# Minibinder variants against a LytTR family DNA-binding domain-containing protein from Eubacteriales

Target: MKQINIRFEQDKTLDSIDVVIRAGEKDRDVESLIDQLSQNKPQKLTLLDKNDCPCVVDKNDVITVTSDGKQVRVITKKGIFTAKQTLQNVEESLSSRMFLRISRFELINLSMVRKYDFTIGGTLRIEFNNGMETWASRRYIPLIRQRLSGEEGYLC

Starting binder: MEEEKKEVIKQLQEAIKKGETELAIGVENPKTGSLSSRELEDPSKLSDKEIEKILSEMYPNYKYKLLKAQ

Co-folded model of the target and the binder:
């Protein structure tokens, strides 16, 4: 492995991170670094609209992804779309920092949740900012609790 | 509305008799097409009374659907 020298350069005009790799040649070491840095998933999804026409949807607009056995519905702030991919493939294309599986049938965008309601009979009811609600299965509730406690613990 | 609940209960009972285990109740907004789901815990152990309780906890004015894993 070649020696790597890293420095930070502030540029207040940027709203993203620029990474510049300076090397004598684009060899295997350089390509390995590019691959490691490119673990970012695409920002967009290609989905089907109501007319089965391809369209590009921002992942940040996604609220839920639900499999109905025939199709995978993607509910967004800008409308409802379908995916040709399986629920698992859509899950793999989404950021695990933003999205969480809540059952064998559904993913949610954590940033779209307004309220988690644990008072309903052995299930978790989830209410979104847009007024939608859904339900997590019992086996996923511990994972959801663990995710929610990562920044704040329970005081009691 | 009562007929939709009866139909989904019938479909669920039939799926349970076939031994299907990966089942959910879907609730679809008929105006927008939004879909929420509630996966069933141990479907083979659910009584009719428990199924009706689950349905009563979900949206009362939407379409109910039986969802199956592929």
């Amino acid at each position: 492995m070649k020696q790597i020298n890293i420095r930070f350069e502030q540029d207040k005009t940027l709203d993203s991170i620029d990474v510049v790799i300076r090397a004598g040649e684009k060899d295997r070491d350089v390509e390995s670094l590019i691959d490691q840095l490119s673990q970012n998933k695409p920002q967009k999804l290609t989905l089907l609209d109501k007319n089965d026409c391809p369209c590009v949807v921002d992942k940040n607009d996604v609220i839920t992804v639900t499999s109905d056995g025939k199709q995978v519905r993607v509910i967004t702030k800008k409308g409802i779309f379908t995916a040709k991919q399986t629920l698992q493939n859509v899950e793999e294309s989404l950021s695990s920092r933003m999205f969480l599986r809540i059952s064998r049938f559904e993913l949610i965008n954590l940033s779209m949740v307004r309220k988690y309601d644990f008072t309903i009979g052995g299930t978790l009811r989830i209410e979104f900012n847009n007024g939608m609600e859904t339900w997590a299965s019992r086996r996923y509730i511990p994972l959801i609790r663990q995710r929610l406690s990562g920044e704040e613990g329970y005081l009691c | 509305m009562e007929e939709e609940k009866k139909e989904v209960i019938k479909q669920l009972q039939e799926a349970i008799k076939k031994g299907e285990t990966e089942l959910a109740i879907g609730v679809e907004n008929p105006k927008t097409g939004s879909l929420s789901s509630r996966e069933l815990e141990d479907p083979s152990k659910l009584s009719d009374k428990e199924i009706e309780k689950i349905l009563s906890e979900m949206y009362p004015n939407y379409k109910y659907k039986l969802l199956k894993a592929q």

All structures and binding effects described here were computed, and none was measured.

## The second strand and its flanking loops

The first mutant, E22D/S36T/Y59P/K68I, looked like a better binder than the starting design in the predictions. On the binder's second strand, T36 kept serine's hydrogen bond to the backbone of target E133 and added packing against that residue. Threonine's methyl group and preference for strands may have helped, although no swap was tested alone. Binder P59 gave up tyrosine's hydrogen bond but still lay against target E133 and W135, D22 retained the salt bridge to target R104, and I68 remained peripheral. This mutant became the template.

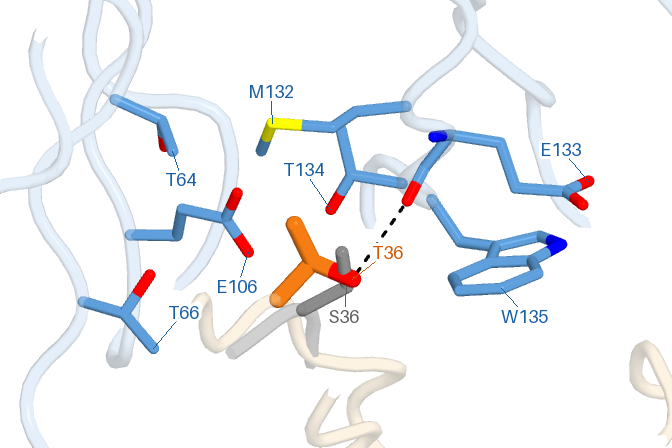
S36T near target E133, T134 and W135, with the old side chain gray, the new one orange and target residues blue. Dashes in these pictures mark polar contacts in a single prediction; only those that persist from model to model count as bonds in the text.

S34A/E39R scored far worse than the template for predicted binding and could not be placed reliably on the target. Binder S34 had touched target I75 and M132, while E39 had lain against target S103, R104, F105 and S137 and formed a salt bridge with R104. Arginine there would replace attraction with repulsion, a plausible cause of the decline.

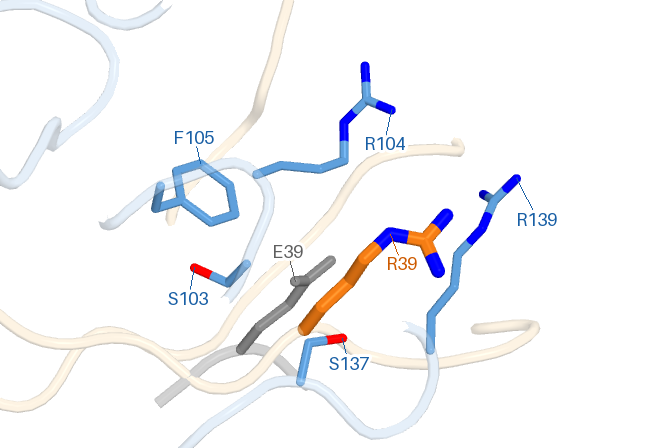
E39R with target S103, R104, F105 and S137.

V27L/S34A tightened the binder's predicted hold and became the template. Binder L27, on the first strand, packed against target W135 as valine had, perhaps fitting the indole ring better. A34 kept the contact with target I75 but lost M132, so the contacts did not clearly explain the gain. Tolerance of S34A here pointed to E39R as the liability in the preceding mutant.

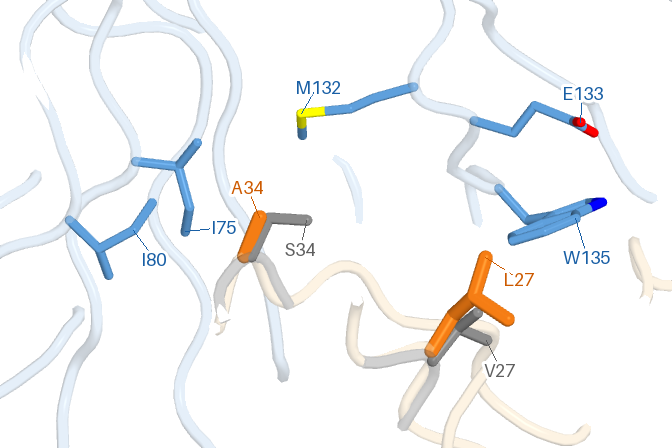
S34A and V27L with target I75, M132 and W135.

## Around target F105 and W135

In silico, the affinity of A24L/R38Q fell far below the template's, and no dependable complex emerged. Binder A24 had sat against target F105, and R38 against target W135. Leucine may have crowded the first site, or glutamine may have lost the favorable contact that a long, cationic side chain can make with an aromatic ring.

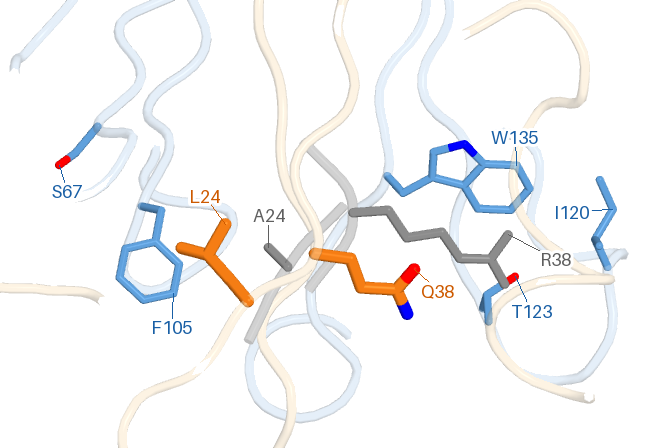
R38Q and A24L with target F105, T123 and W135.

For P59R/A69F, the modelled interface bound worse than the template's. Binder R59 made hydrogen bonds to target G131 and E133, but gave up proline's packing on E133 and W135 and brought a positive charge near target R125. Binder F69 reached target R104 as well as F105. The lost packing and the repulsion may have outweighed these additions.

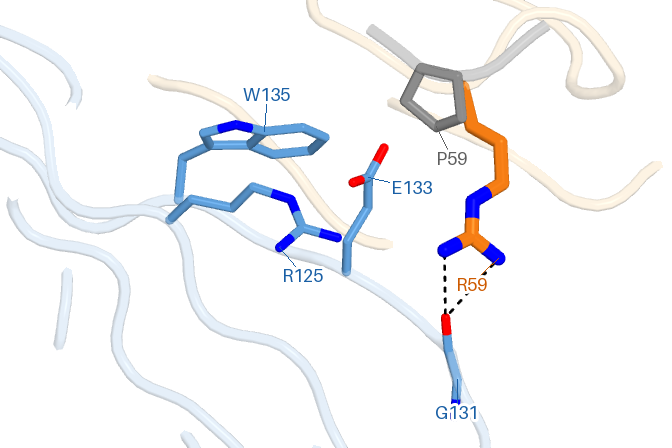
P59R with target R125, G131, E133 and W135.

A34M/L67W looked like a far weaker binder than the template in the model. Binder M34 extended beyond target I75 to T64, F128, M132 and T134, and binder W67, on the third strand, added target T66 to leucine's contacts with D68 and F105. However, hydrogen bonds from binder L35 to target T66 and from binder T36 to target E133 disappeared, as did the packing of binder L27 on target W135. Although T36 found new partners, the added bulk seemed to have shifted the second strand.

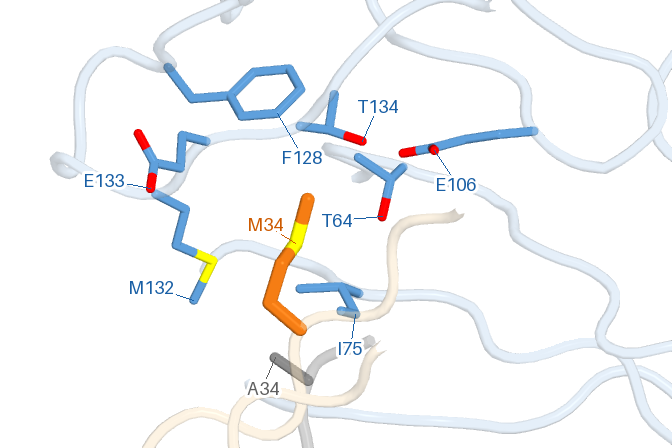
A34M with target T64, I75, F128, M132 and T134.

## The middle of the second strand and its surroundings

D22V/L35N/S37R/E39D ranked far below the template in predicted binding, with no trustworthy pose. Binder S37 had hydrogen-bonded to target E106, T134 and W135, largely through its backbone, and that close approach probably left little room for arginine. The other swaps removed one acidic partner of target R104, shortened the other, and put a polar amide where leucine had packed on target T66 and R73.

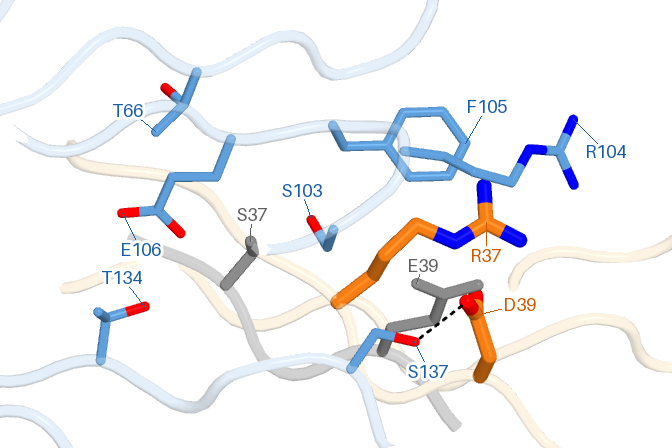
S37R and E39D with target R104, F105, E106 and T134.

S37I/R38E/E39N/L67K greatly loosened the predicted hold, leaving the binder's position uncertain. Isoleucine lacked the hydroxyl of binder S37, R38E reversed the charge beside target W135, and E39N neutralized a partner of target R104. L67K placed a charge where leucine had covered target D68 and F105. Any of these could have contributed.

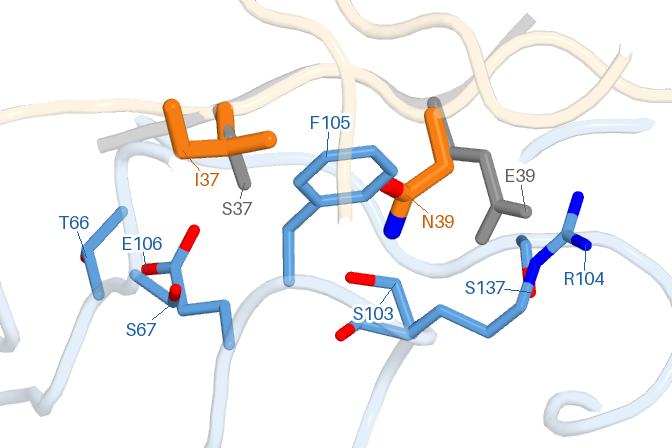
E39N and S37I, overlaid on the template's pose, with target R104, F105, E106 and S137.

The computed affinity of L27M/A34R/E41L/L67E dropped sharply from the template's, again without a reliable pose. Binder E67 would set an acid beside target D68, and R34 a large, charged group against hydrophobic target I75. The mutant also altered the binder's contact with target W135 at position 27 and replaced binder E41, which had touched target S137 and hydrogen-bonded to the R138 backbone.

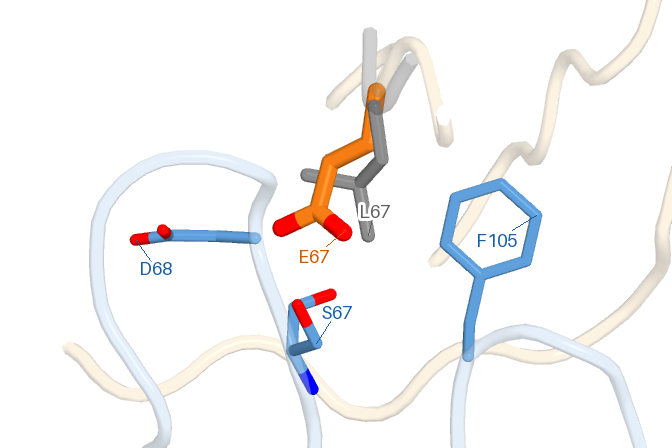
L67E, overlaid on the template's pose, with target S67, D68 and F105.

## The charged and aromatic contacts along the sheet

With D22S/E39N, the interface was predicted to bind worse than the template's. Binder S22 still hydrogen-bonded to target R104, but N39 touched only target F105 and S137, and both salt bridges to R104 were gone. New polar contacts from binder Y62 to target E133 and from binder K65 to target D68 apparently did not compensate. The result suggested that R104 preferred acidic partners to neutral ones.

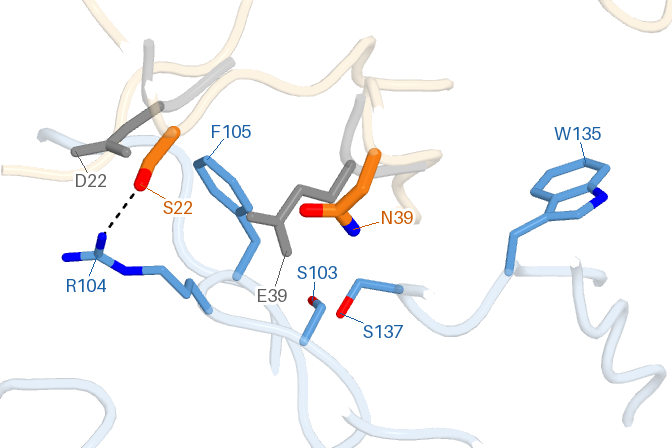
E39N and D22S with target R104, F105 and S137.

D22E/L27K/L35M/R38K appeared to be a poorer binder than the template in the calculations. Each new residue kept its predecessor's contacts, and binder K27 added a salt bridge to target E133. Yet binder S37 lost its backbone hydrogen bond with target W135, and binder E39 and P59 lost some packing. Mostly conservative swaps may thus have been enough to disturb the strand pairing.

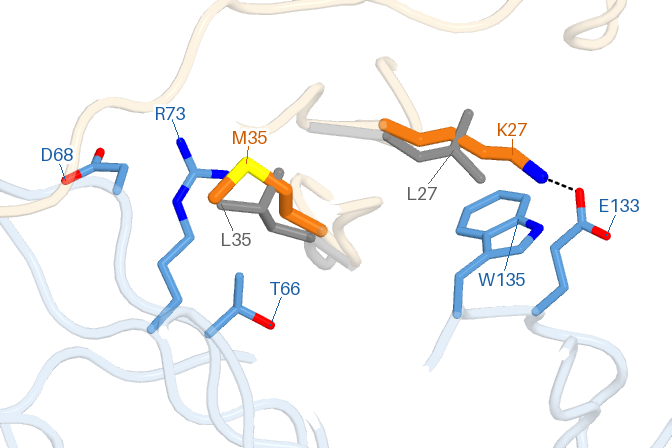
L35M and L27K with target T66, R73, E133 and W135.

A24Y/A34Y/R38Y/K65Q came out far worse than the template in predicted binding. Binder Y24 added a hydrogen bond to target S137, Y34 reached target I80, N130 and M132, and Y38 stayed against target W135. Binder Q65 removed a like charge near target R73. However, binder T36 lost its contacts with target E133, and D22 its packing on target R104. As with A34M/L67W, larger side chains seemed to gain contacts at the expense of the existing fit.

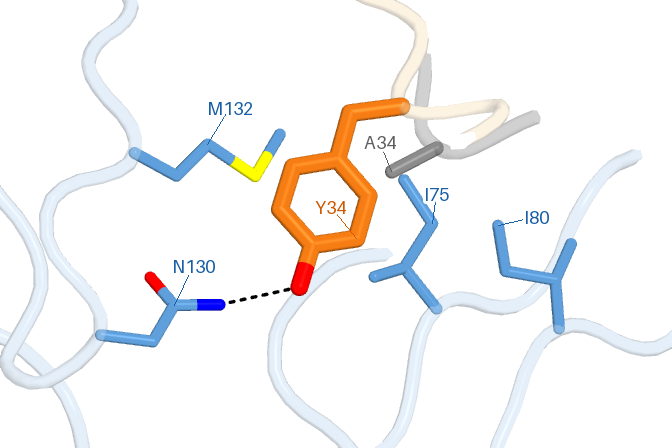
A34Y with target I75, I80, N130 and M132.

## The first strand, loops and helix

E28W/P59R made the predicted grip much looser than the template's. Binder E28 had formed a salt bridge with target R73, which tryptophan only grazed. Binder R59 formed a salt bridge with target E133 but again left W135 and approached R125. The decline exceeded that of P59R/A69F, consistent with a useful role for E28, although the differing companion swaps prevented a clean comparison.

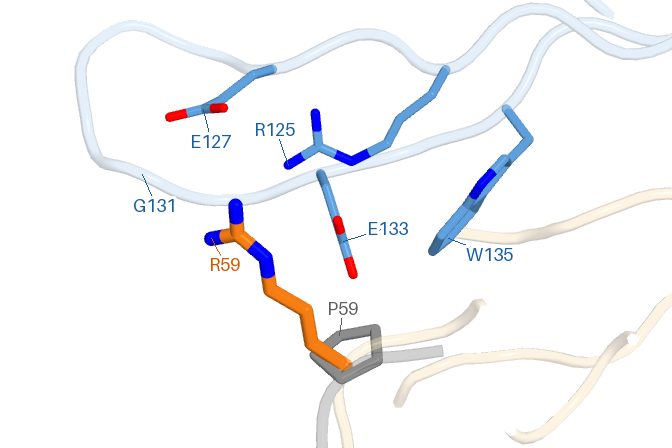
P59R with target R125, E133 and W135.

In silico, E4Q/K5E/D42E/P60K was on par with the template, which was retained. These positions, in the binder's first helix and loops, made no persistent target contact before or after, which probably explained the tolerance.

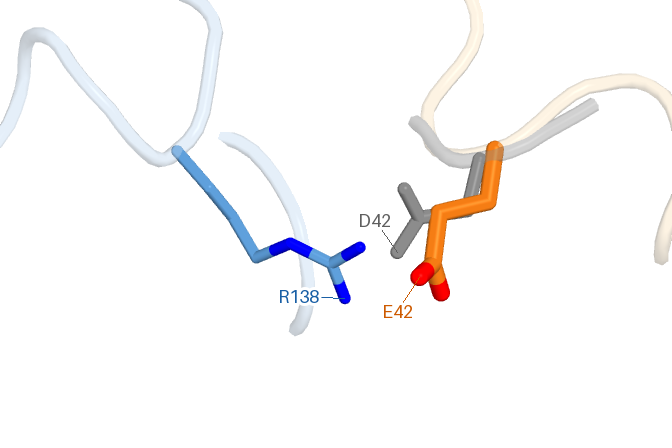
D42E with target R138.

## The second strand and the binder's C-terminus

For D22G/L35A/S37T/A69K, the computed interface bound far worse than the template's. Binder G22 lost the salt bridge to target R104, and A35 lost both its packing and its backbone hydrogen bond with target T66. Binder T37 kept hydrogen bonds to target E106 and T134 but not W135. Binder K69 hydrogen-bonded to the target R104 backbone but approached positively charged target R101. These costs apparently outweighed new salt bridges from binder E41 and K65 to target R139 and D68, respectively.

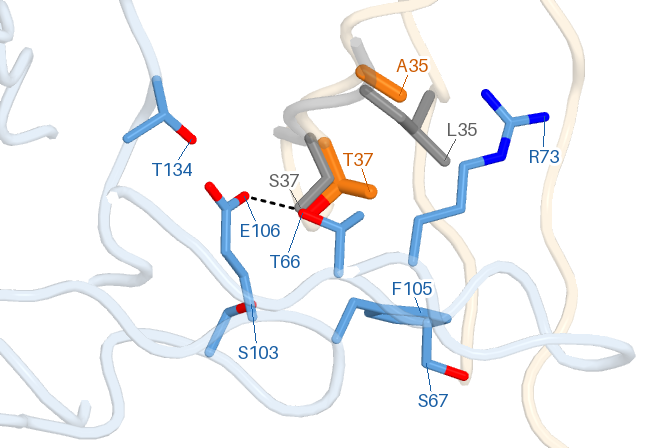
S37T and L35A with target T66, R73, E106 and T134.

A34V/E39R/I68R/Q70N looked far weaker than the template in the predictions and yielded no credible pose. Binder positions 68 and 70 had made only glancing contacts, while valine added bulk beside target I75. The likeliest cause was again arginine at binder position 39, facing target R104.

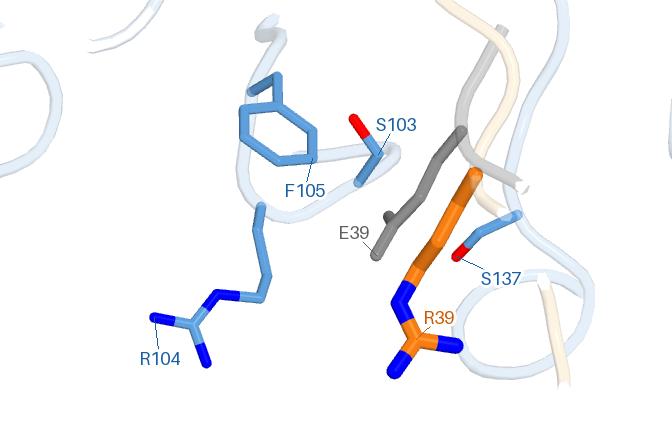
E39R with target S103, R104, F105 and S137.

## The resulting design

The best design carried E22D, V27L, S34A, S36T, Y59P and K68I. It was predicted to bind far better than the starting design, with a confidently modelled interface.

Final binder: MEEEKKEVIKQLQEAIKKGETDLAIGLENPKTGALTSRELEDPSKLSDKEIEKILSEMPPNYKYKLLIAQ

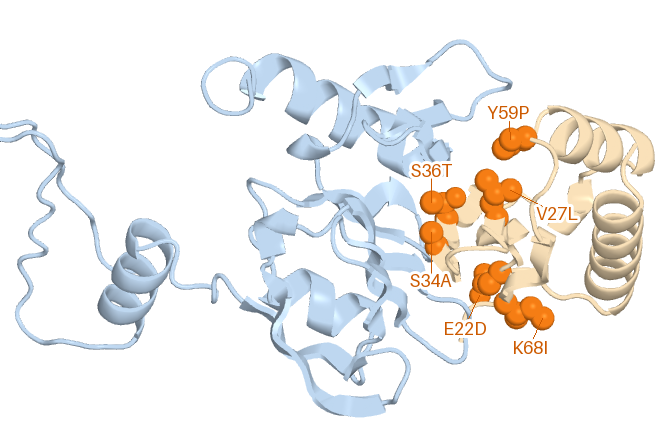
The final complex, with the target pale blue, the binder pale orange and side chains that differ from the start as orange spheres.

## What the target favored

The predictions favored a closely fitted strand at binder positions 33–39, hydrogen-bonded to target T66, R73, E106, E133, T134 and W135. It did best with small residues at 34 and 37 (alanine and serine), leucine at 35 and threonine at 36. Acidic binder residues suited the target's arginines, with E39 and D22 facing R104, and E28 facing R73. Target W135 was covered by binder L27, R38, M58 and P59, and target F105 by binder A24, E39, L67 and A69.

The predictions disfavored replacing E39, particularly with arginine, as well as bulk at binder positions 24, 34 and 37, arginine at 59, and charged residues at 67. Because swaps always came in groups, these individual preferences remained inferences. Overall, preserving the strand's hydrogen bonds and the acid–arginine pairs appeared more valuable than adding contacts with larger side chains.